# A minibinder along the strands of a Pseudomonas metallo-hydrolase

A histidine projects from one strand of the target, an MBL fold metallo-hydrolase from Pseudomonas, offering a ring that can both form hydrogen bonds and rest against nonpolar side chains. The starting design, a 77-residue minibinder, lays its second strand alongside this strand and its fourth alongside another near the end of the target sequence.

Target sequence: AIETVTGSCHQLCMDAVNNLLIDCGSVQAAENSDVTGFGFPPASIRALLLTHVHNDHVGRIPELLASGYKGPIICSEPSAHLLPLVMEDILGIHFGRDSAQVNRHLDAIDKRTIALPFDSWFELIATESLHCRVRLQRAGHILGSACIECDLT

Starting binder: MVIIPPSKDGVKVEASPPPPGSGQRTHIRIVRDENGNATIRIFIEDIPVDPSQPDRVTITMKREGNVEEITVLQIRN

Computed backbone of the complex, before any changes:
């Protein structure tokens, strides 16, 4: 049987062109028999925020990148350390022995990764119509896991 | 996909169902000031499921002053 890489994928919708993706691990809706894509345009996603780095929460990042997502991947400092290790395993399943493909994707993830200290505000969006800053708070027992706080003005 | 009802200002959170055999609780806390600015806190919790549980989606909303709290529980067996 195929092991499904599933789990959390939430979208915080601030307006039609300003959305945040919180985790990227869900397989969209066997329940709906829907298209296997993400169900949103990648250009509307201003940032991917990771609560922690388990397959259930990061497993579809390769699909997000393949969809043309060019934005940042934001997570805690411990999660940023773990992310390439977890993603190497996931990409290995996707690309098998093609280590050049695996390495290209790891480089793309690393290039987009922004590691934040806990409890510090980060200015994410500053346009005429929307100001958004985010802060990661410690969320529990798992190393690097974060609760996400967004200020919208 | 479970769509969490939008706030008055059009901000909404959309949540995907959890994988089969799992549960997920999404906690959202929204604090608004008098100028319409919002602070939104999102915490996502994986919930172990009892194999005998039916599939379920429960949305609880609670407002107290300028604070709104939303909990979405999703059980998928």
């Amino acid at each position: 049987a195929i092991e499904t890489v599933t789990g959390s994928c939430h979208q915080l919708c601030m307006d039609a062109v300003n959305n945040l993706l919180i985790d990227c691990g869900s397989v969209q809706a066997a329940e709906n028999s829907d298209v296997t894509g993400f169900g949103f345009p990648p250009a509307s996603i201003r940032a991917l925020l990771l609560t922690h780095v388990h397959n259930d929460h990061v497993g579809r990042i390769p699909e997000l990148l393949a969809s043309g997502y060019k934005g940042p991947i934001i997570c805690s400092e411990p999660s940023a350390h773990l992310l390439p290790l977890v993603m190497e395993d996931i990409l290995g399943i996707h690309f098998g022995r093609d280590s050049a493909q695996v390495n290209r994707h790891l480089d793309a993830i690393d290039k987009r990764t922004i590691a934040l200290p806990f409890d510090s505000w980060f200015e994410l969006i500053a346009t005429e119509s929307l100001h958004c800053r985010v802060r990661l708070q410690r969320a529990g027992h798992i190393l690097g896991s974060a609760c996400i706080e967004c200020d919208l003005t | 996909m479970v769509i969490i009802p939008p706030s008055k200002d059009g901000v909404k959170v959309e949540a995907s169902p959890p994988p089969p055999g799992s549960g997920q609780r999404t906690h959202i806390r929204i604090v608004r000031d008098e100028n319409g600015n919002a602070t939104i806190r999102i915490f996502i919790e994986d919930i172990p499921v009892d194999p005998s549980q039916p599939d379920r989606v429960t949305i609880t909303m609670k407002r107290e002053g300028n604070v709104e709290e939303i909990t979405v529980l999703q059980i998928r067996n």

All structures and outcomes here are computed predictions, untested by experiment. Each round mutates the parent sequence, meaning the best binder so far, and is judged against it.

## The paired strands and neighbouring loops

Round 1. After Ala38Ile and Phe43Asp, the binder is predicted to hold the target more tightly than the parent sequence does. Position 38 keeps its backbone hydrogen bond to target Leu152. Where Phe43 lies against target Ala139 and Cys147, Asp43 keeps the cysteine contact and hydrogen-bonds to target His141, which binder Glu45 now also touches. A polar partner may suit that histidine, but neither mutation is tested alone. Both are carried forward.

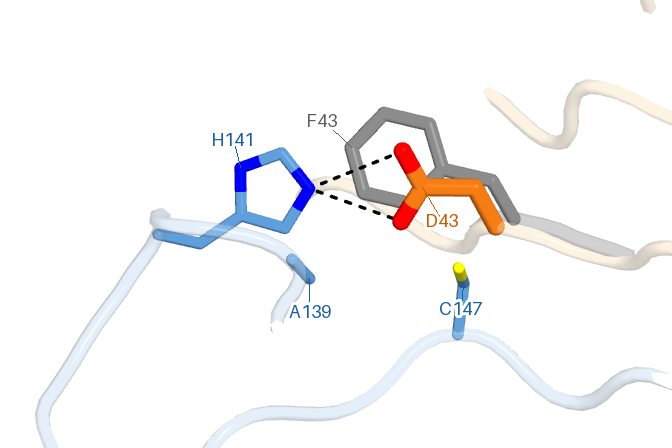
Phe43Asp, with the old side chain gray, the new one orange, and target Ala139, His141 and Cys147 blue. Only one of the repeated predictions is pictured each time, with dashes for its possible hydrogen bonds; the text goes by what most predictions agree on, which may be fewer bonds.

Round 2. Here Lys12Ser and Pro18Phe are examined, and predicted binding is essentially unaffected. Position 12 loses its backbone pairing with target Cys13, while Phe18, like the proline, only grazes target Thr6 and Gly7. The binder shifts: its second strand releases target Cys9 to Gln11, and binder Met1 takes over there, perhaps in compensation. The parent sequence stays.

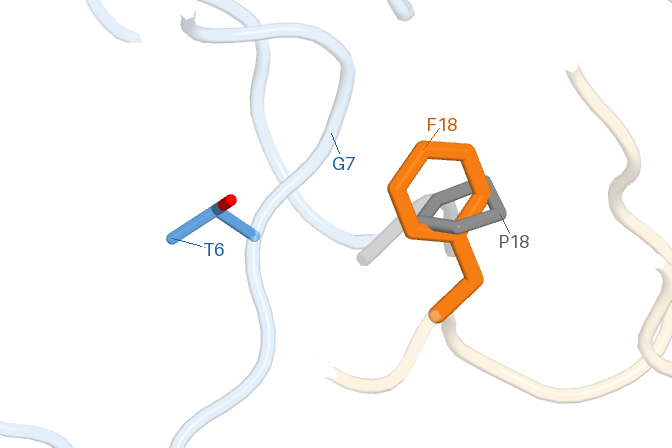
Pro18Phe with target Thr6 and Gly7.

Round 3. For this binder, Gln24Glu with Thr26Leu is computed to be roughly binding-neutral. Glu24 keeps the hydrogen bond to target Ser8 and adds one to target His10. Leu26 still touches that histidine but lacks the threonine's hydrogen bond, so gain and loss may cancel. Neither mutation is kept.

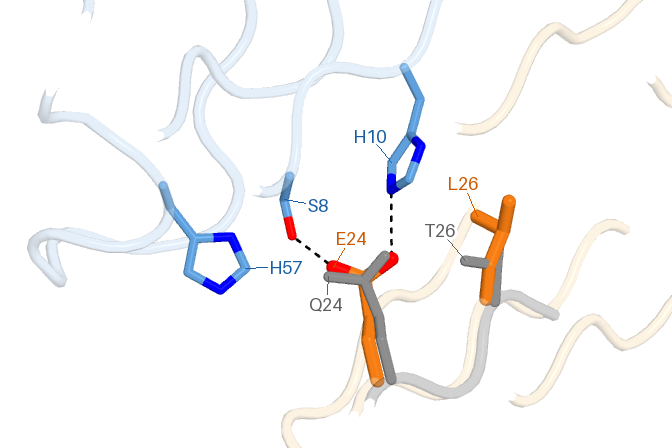
Gln24Glu and Thr26Leu with target Ser8, His10 and His57.

Round 4. Under Pro19Val and Asp43Glu, modelled binding is worse. Position 19 trades contacts with target Gly7 and Asp56 for target Val5 and Thr6, bonding to the latter's backbone. Glu43 retains target Cys147 but loses target His141, possibly because its longer side chain misplaces the carboxylate. Either mutation could be responsible, and both are dropped.

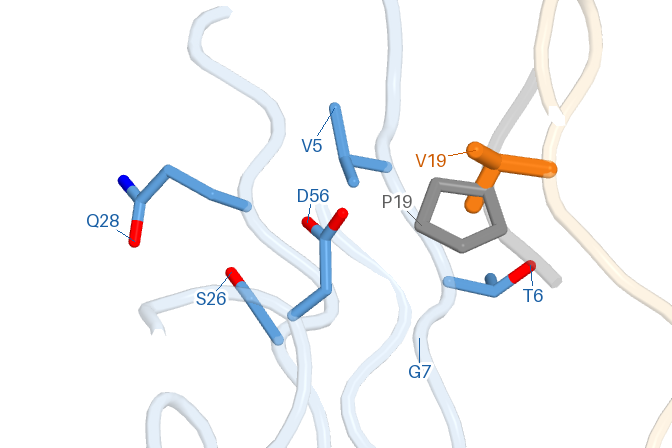
Pro19Val with target residues including Val5, Thr6, Gly7 and Asp56.

Round 5. With Lys12Glu and Pro17Ala introduced, predicted affinity falls. Position 12 lets go of target Cys13, position 17 of target Thr6, and binder Ser16 loses its backbone bond to target Cys9. The second strand appears to loosen, this time without replacement contacts. The parent sequence is retained.

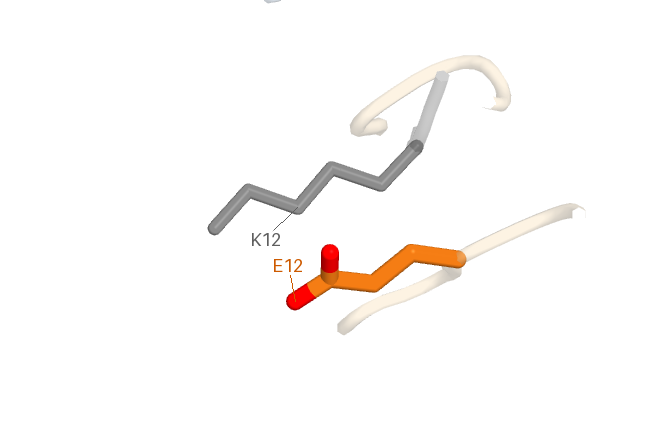
Lys12Glu, with the old binder laid onto the new pose.

Round 6. After Lys12Val and Ile40Tyr, the binder is expected to hold on far more loosely. In the parent sequence, Lys12 pairs with target Cys13, while Ile40 pairs with target Cys150 and rests against target Leu12. The variant cannot be placed reliably, so crowding by the larger tyrosine is only a conjecture. Both mutations are discarded.

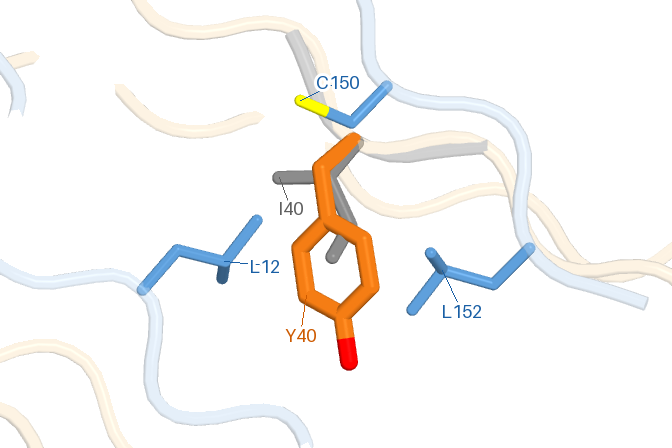
Ile40Tyr with target Leu12, Cys150 and Leu152.

Round 7. Ile42Ala and Ile44Ala are examined together, and they greatly diminish predicted binding. The isoleucines contact target Ile22 and His10, respectively, and without them no dependable arrangement emerges. Alanine probably leaves too little nonpolar surface to support the fourth strand's pairing. The isoleucines stay.

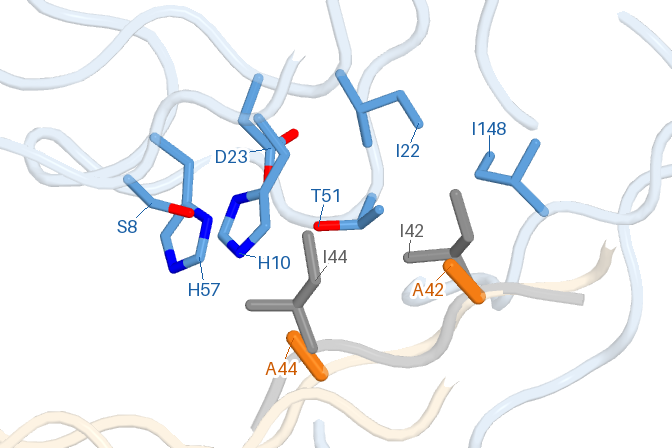
Ile42Ala and Ile44Ala laid onto the earlier pose, with target residues including His10, Ile22 and Ile148.

## The amino terminus and the surface facing target His10

Round 8. For this binder, Pro5Gln is predicted to help binding. Pro5 has no stable target contact, and Gln5 merely brushes target Cys13, but the pose changes. Binder Lys12 and Glu14 give up their backbone bonds, while binder Met1 and Val2 engage target Cys9 and His10. Proline lacks an amide hydrogen and restricts the backbone, so its removal plausibly helps the first strand pair in place of the second. Gln5 is carried forward.

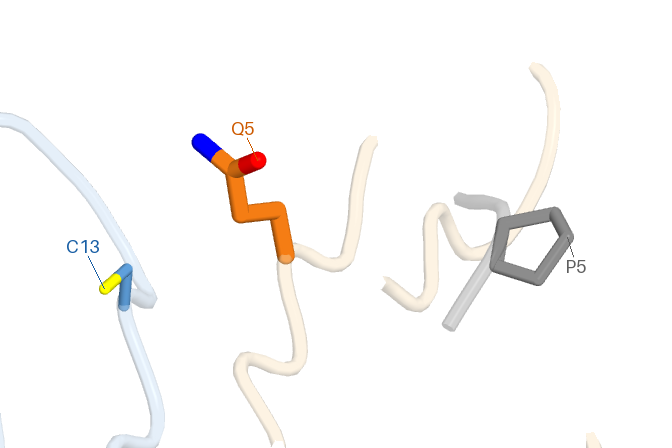
Pro5Gln with target Cys13, the old binder laid onto the new pose.

Round 9. Under Ile3Leu and Asn37His, computed binding is about the same. Leu3 keeps the contact with target Gln11 and also reaches target Cys13, while His37 touches target Thr153 as the asparagine does. The new residues seem to fill much the same roles, and neither is adopted.

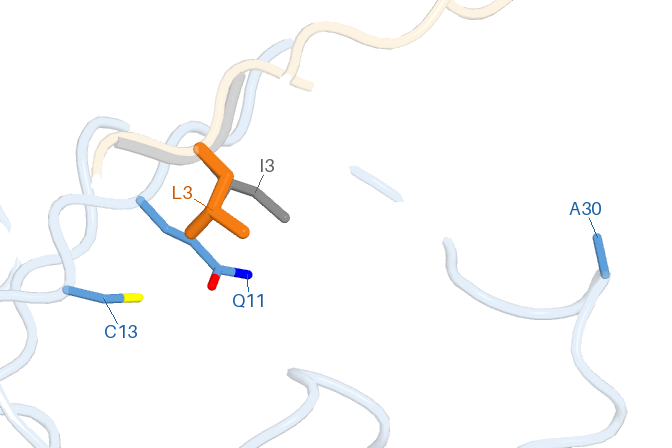
Ile3Leu with target Gln11, Cys13 and Ala30.

Round 10. With Thr26Leu and Glu45Leu introduced, predicted affinity rises. Position 26 touches target His10 before and after, and position 45 has no lasting target contact in either form. Binder Ile44 gains contact with target His52, while binder Asp46 loses its hydrogen bond there and meets target Gly140. Unlike in round 3, Thr26 has no hydrogen bond to the target to sacrifice, which may favor leucine, although the contacts do not settle which mutation helps. Both join the parent sequence.

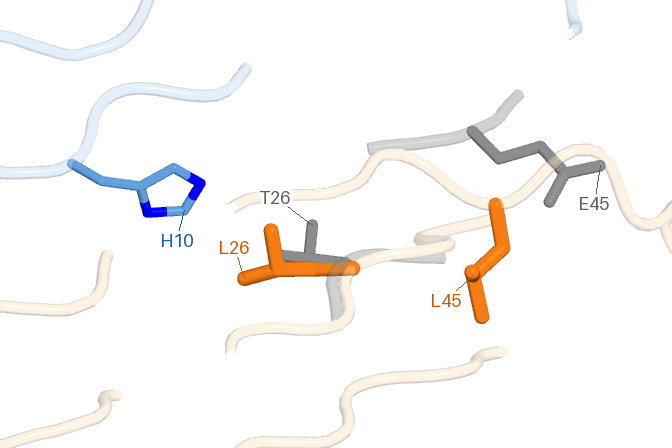
Thr26Leu and Glu45Leu with target His10.

Round 11. After the reversion Gln5Pro, the modelled hold on the target is far looser. Position 5 loses its faint contact with target Cys13, binder Met1 and Val2 lose target Cys9 and His10, and binder Lys12 pairs with target Cys13 again. This mirrors round 8 and supports the inference that position 5 influences which strand binds. Gln5 remains.

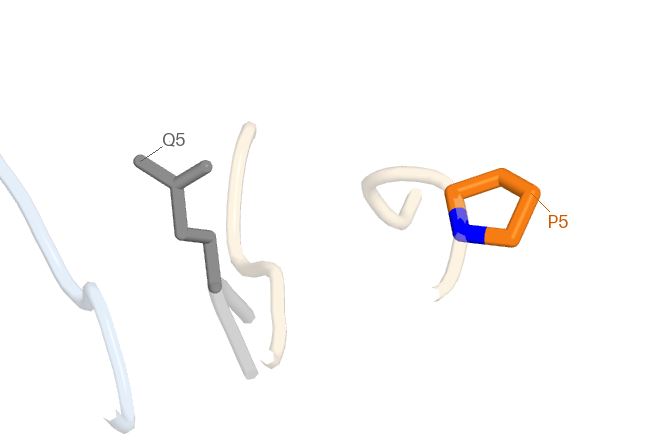
Gln5Pro, with the old binder laid onto the new pose.

Round 12. Here Pro6Val and Leu26Pro are examined, and predicted binding is sharply diminished. Val6 gains a backbone bond to target Cys13 and keeps target Leu152, but loses target Leu12 and Met14. Pro26 still touches target His10, yet binder Ile44 and Asp46 lose contacts with target loops. Proline may distort the third strand, though its effect is not isolated. Neither mutation is kept.

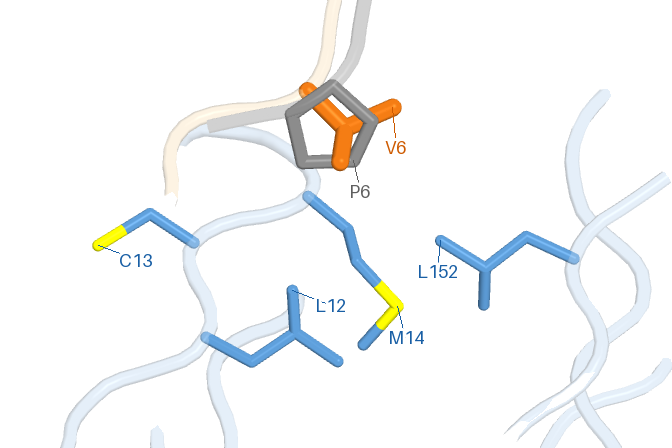
Pro6Val with target Leu12, Cys13, Met14 and Leu152.

## The target's His141 loop and the strand edges

Round 13. For this binder, Leu26Ala with Asp46Asn is predicted to hinder binding severely. Ala26 scarcely reaches target His10, against which the leucine rests. Asp46 touches target Gly140 and His141 and hydrogen-bonds to the latter's backbone, whereas Asn46 only skims that histidine. Reduced bulk and a weaker hydrogen-bond acceptor may both contribute. The pair is dropped.

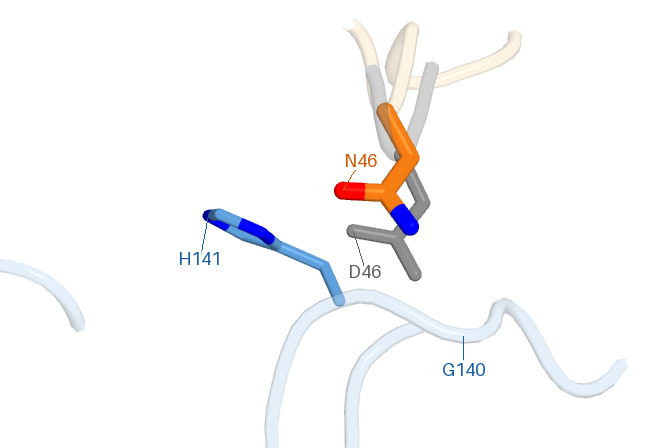
Asp46Asn with target Gly140 and His141.

Round 14. Under Thr39Trp, computed binding is far worse. Thr39 hydrogen-bonds to target Asp151, and the variant finds no convincing placement. This lone mutation suggests that a small, polar, strand-favoring side chain fits here much better than a bulky indole. Thr39 stays.

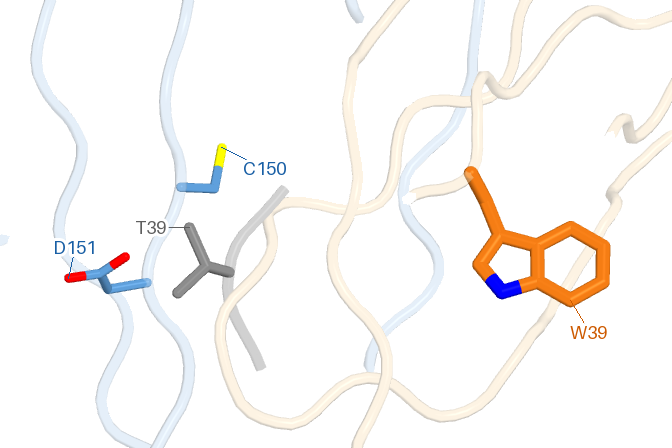
Thr39Trp laid onto the earlier pose, with target Cys150 and Asp151.

Round 15. With Met1Gln and Asn37Lys introduced, expected affinity falls. Gln1 replaces the methionine's packing against target Cys9 with a hydrogen bond to its backbone. Lys37 keeps target Thr153 and forms a salt bridge with target Asp151, but approaches the positive target Arg133. Binder Asp46 also loses target His141. Repulsion and lost packing may outweigh the new bonds, and both mutations are set aside.

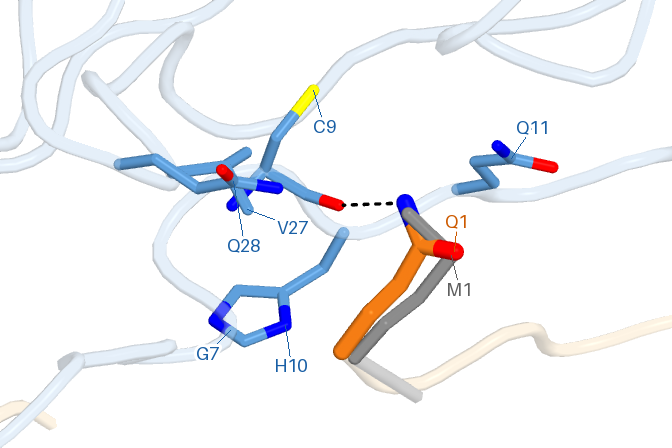
Met1Gln with target residues including Cys9, His10 and Gln11.

Round 16. After Pro6Ser, the binder is predicted to hold on about as tightly as the parent sequence. Ser6 exchanges the proline's contacts with target Leu12, Met14 and Leu152 for a backbone bond to target Cys13, apparently an even trade. This tolerance points toward Leu26Pro as the likelier problem in round 12. Pro6 is retained.

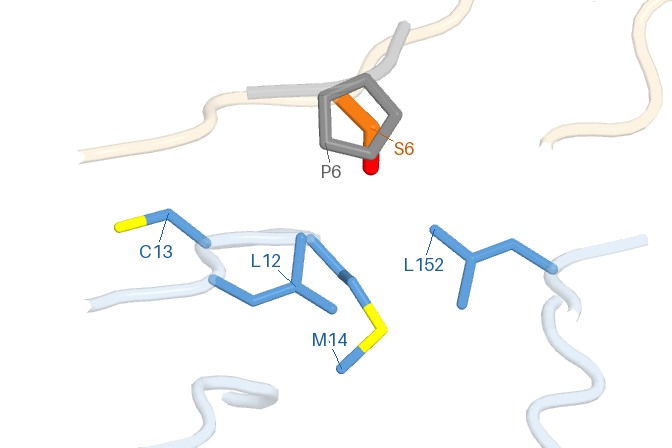
Pro6Ser with target Leu12, Cys13, Met14 and Leu152.

## The whole interface

The best design carries Pro5Gln, Thr26Leu, Ala38Ile, Phe43Asp and Glu45Leu. Its interface is confidently modelled, and its predicted binding is far better than the starting binder's.

Final binder: MVIIQPSKDGVKVEASPPPPGSGQRLHIRIVRDENGNITIRIDILDIPVDPSQPDRVTITMKREGNVEEITVLQIRN

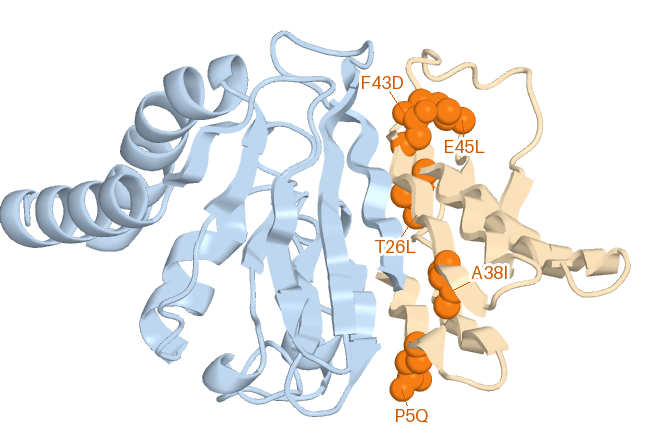
The final complex, with the target pale blue, the binder pale orange, and side chains that differ from the start as orange spheres.

The predictions favor backbone pairing along two target strands: the binder's first strand with target Gln11 to Cys13, and its fourth with target Ile148 to Leu152. On the fourth strand, they favor aliphatic bulk at binder positions 40, 42 and 44, and a small hydrogen-bonding residue at 39, facing target Asp151. The preferred binder also has Met1 against target Cys9, Leu26 against target His10, Ile38 beside target Leu152, Asp43 against target Cys147 and Asp46 at the backbone of target His141, although these choices rest on paired mutations.

Binder positions 3, 6 and 37 appear to tolerate some substitution. The predictions disfavor proline at binder position 5 and tryptophan at 39 most clearly. Less directly, they argue against proline or alanine at 26, tyrosine at 40, trimming both 42 and 44 to alanine, and a positive charge near target Arg133.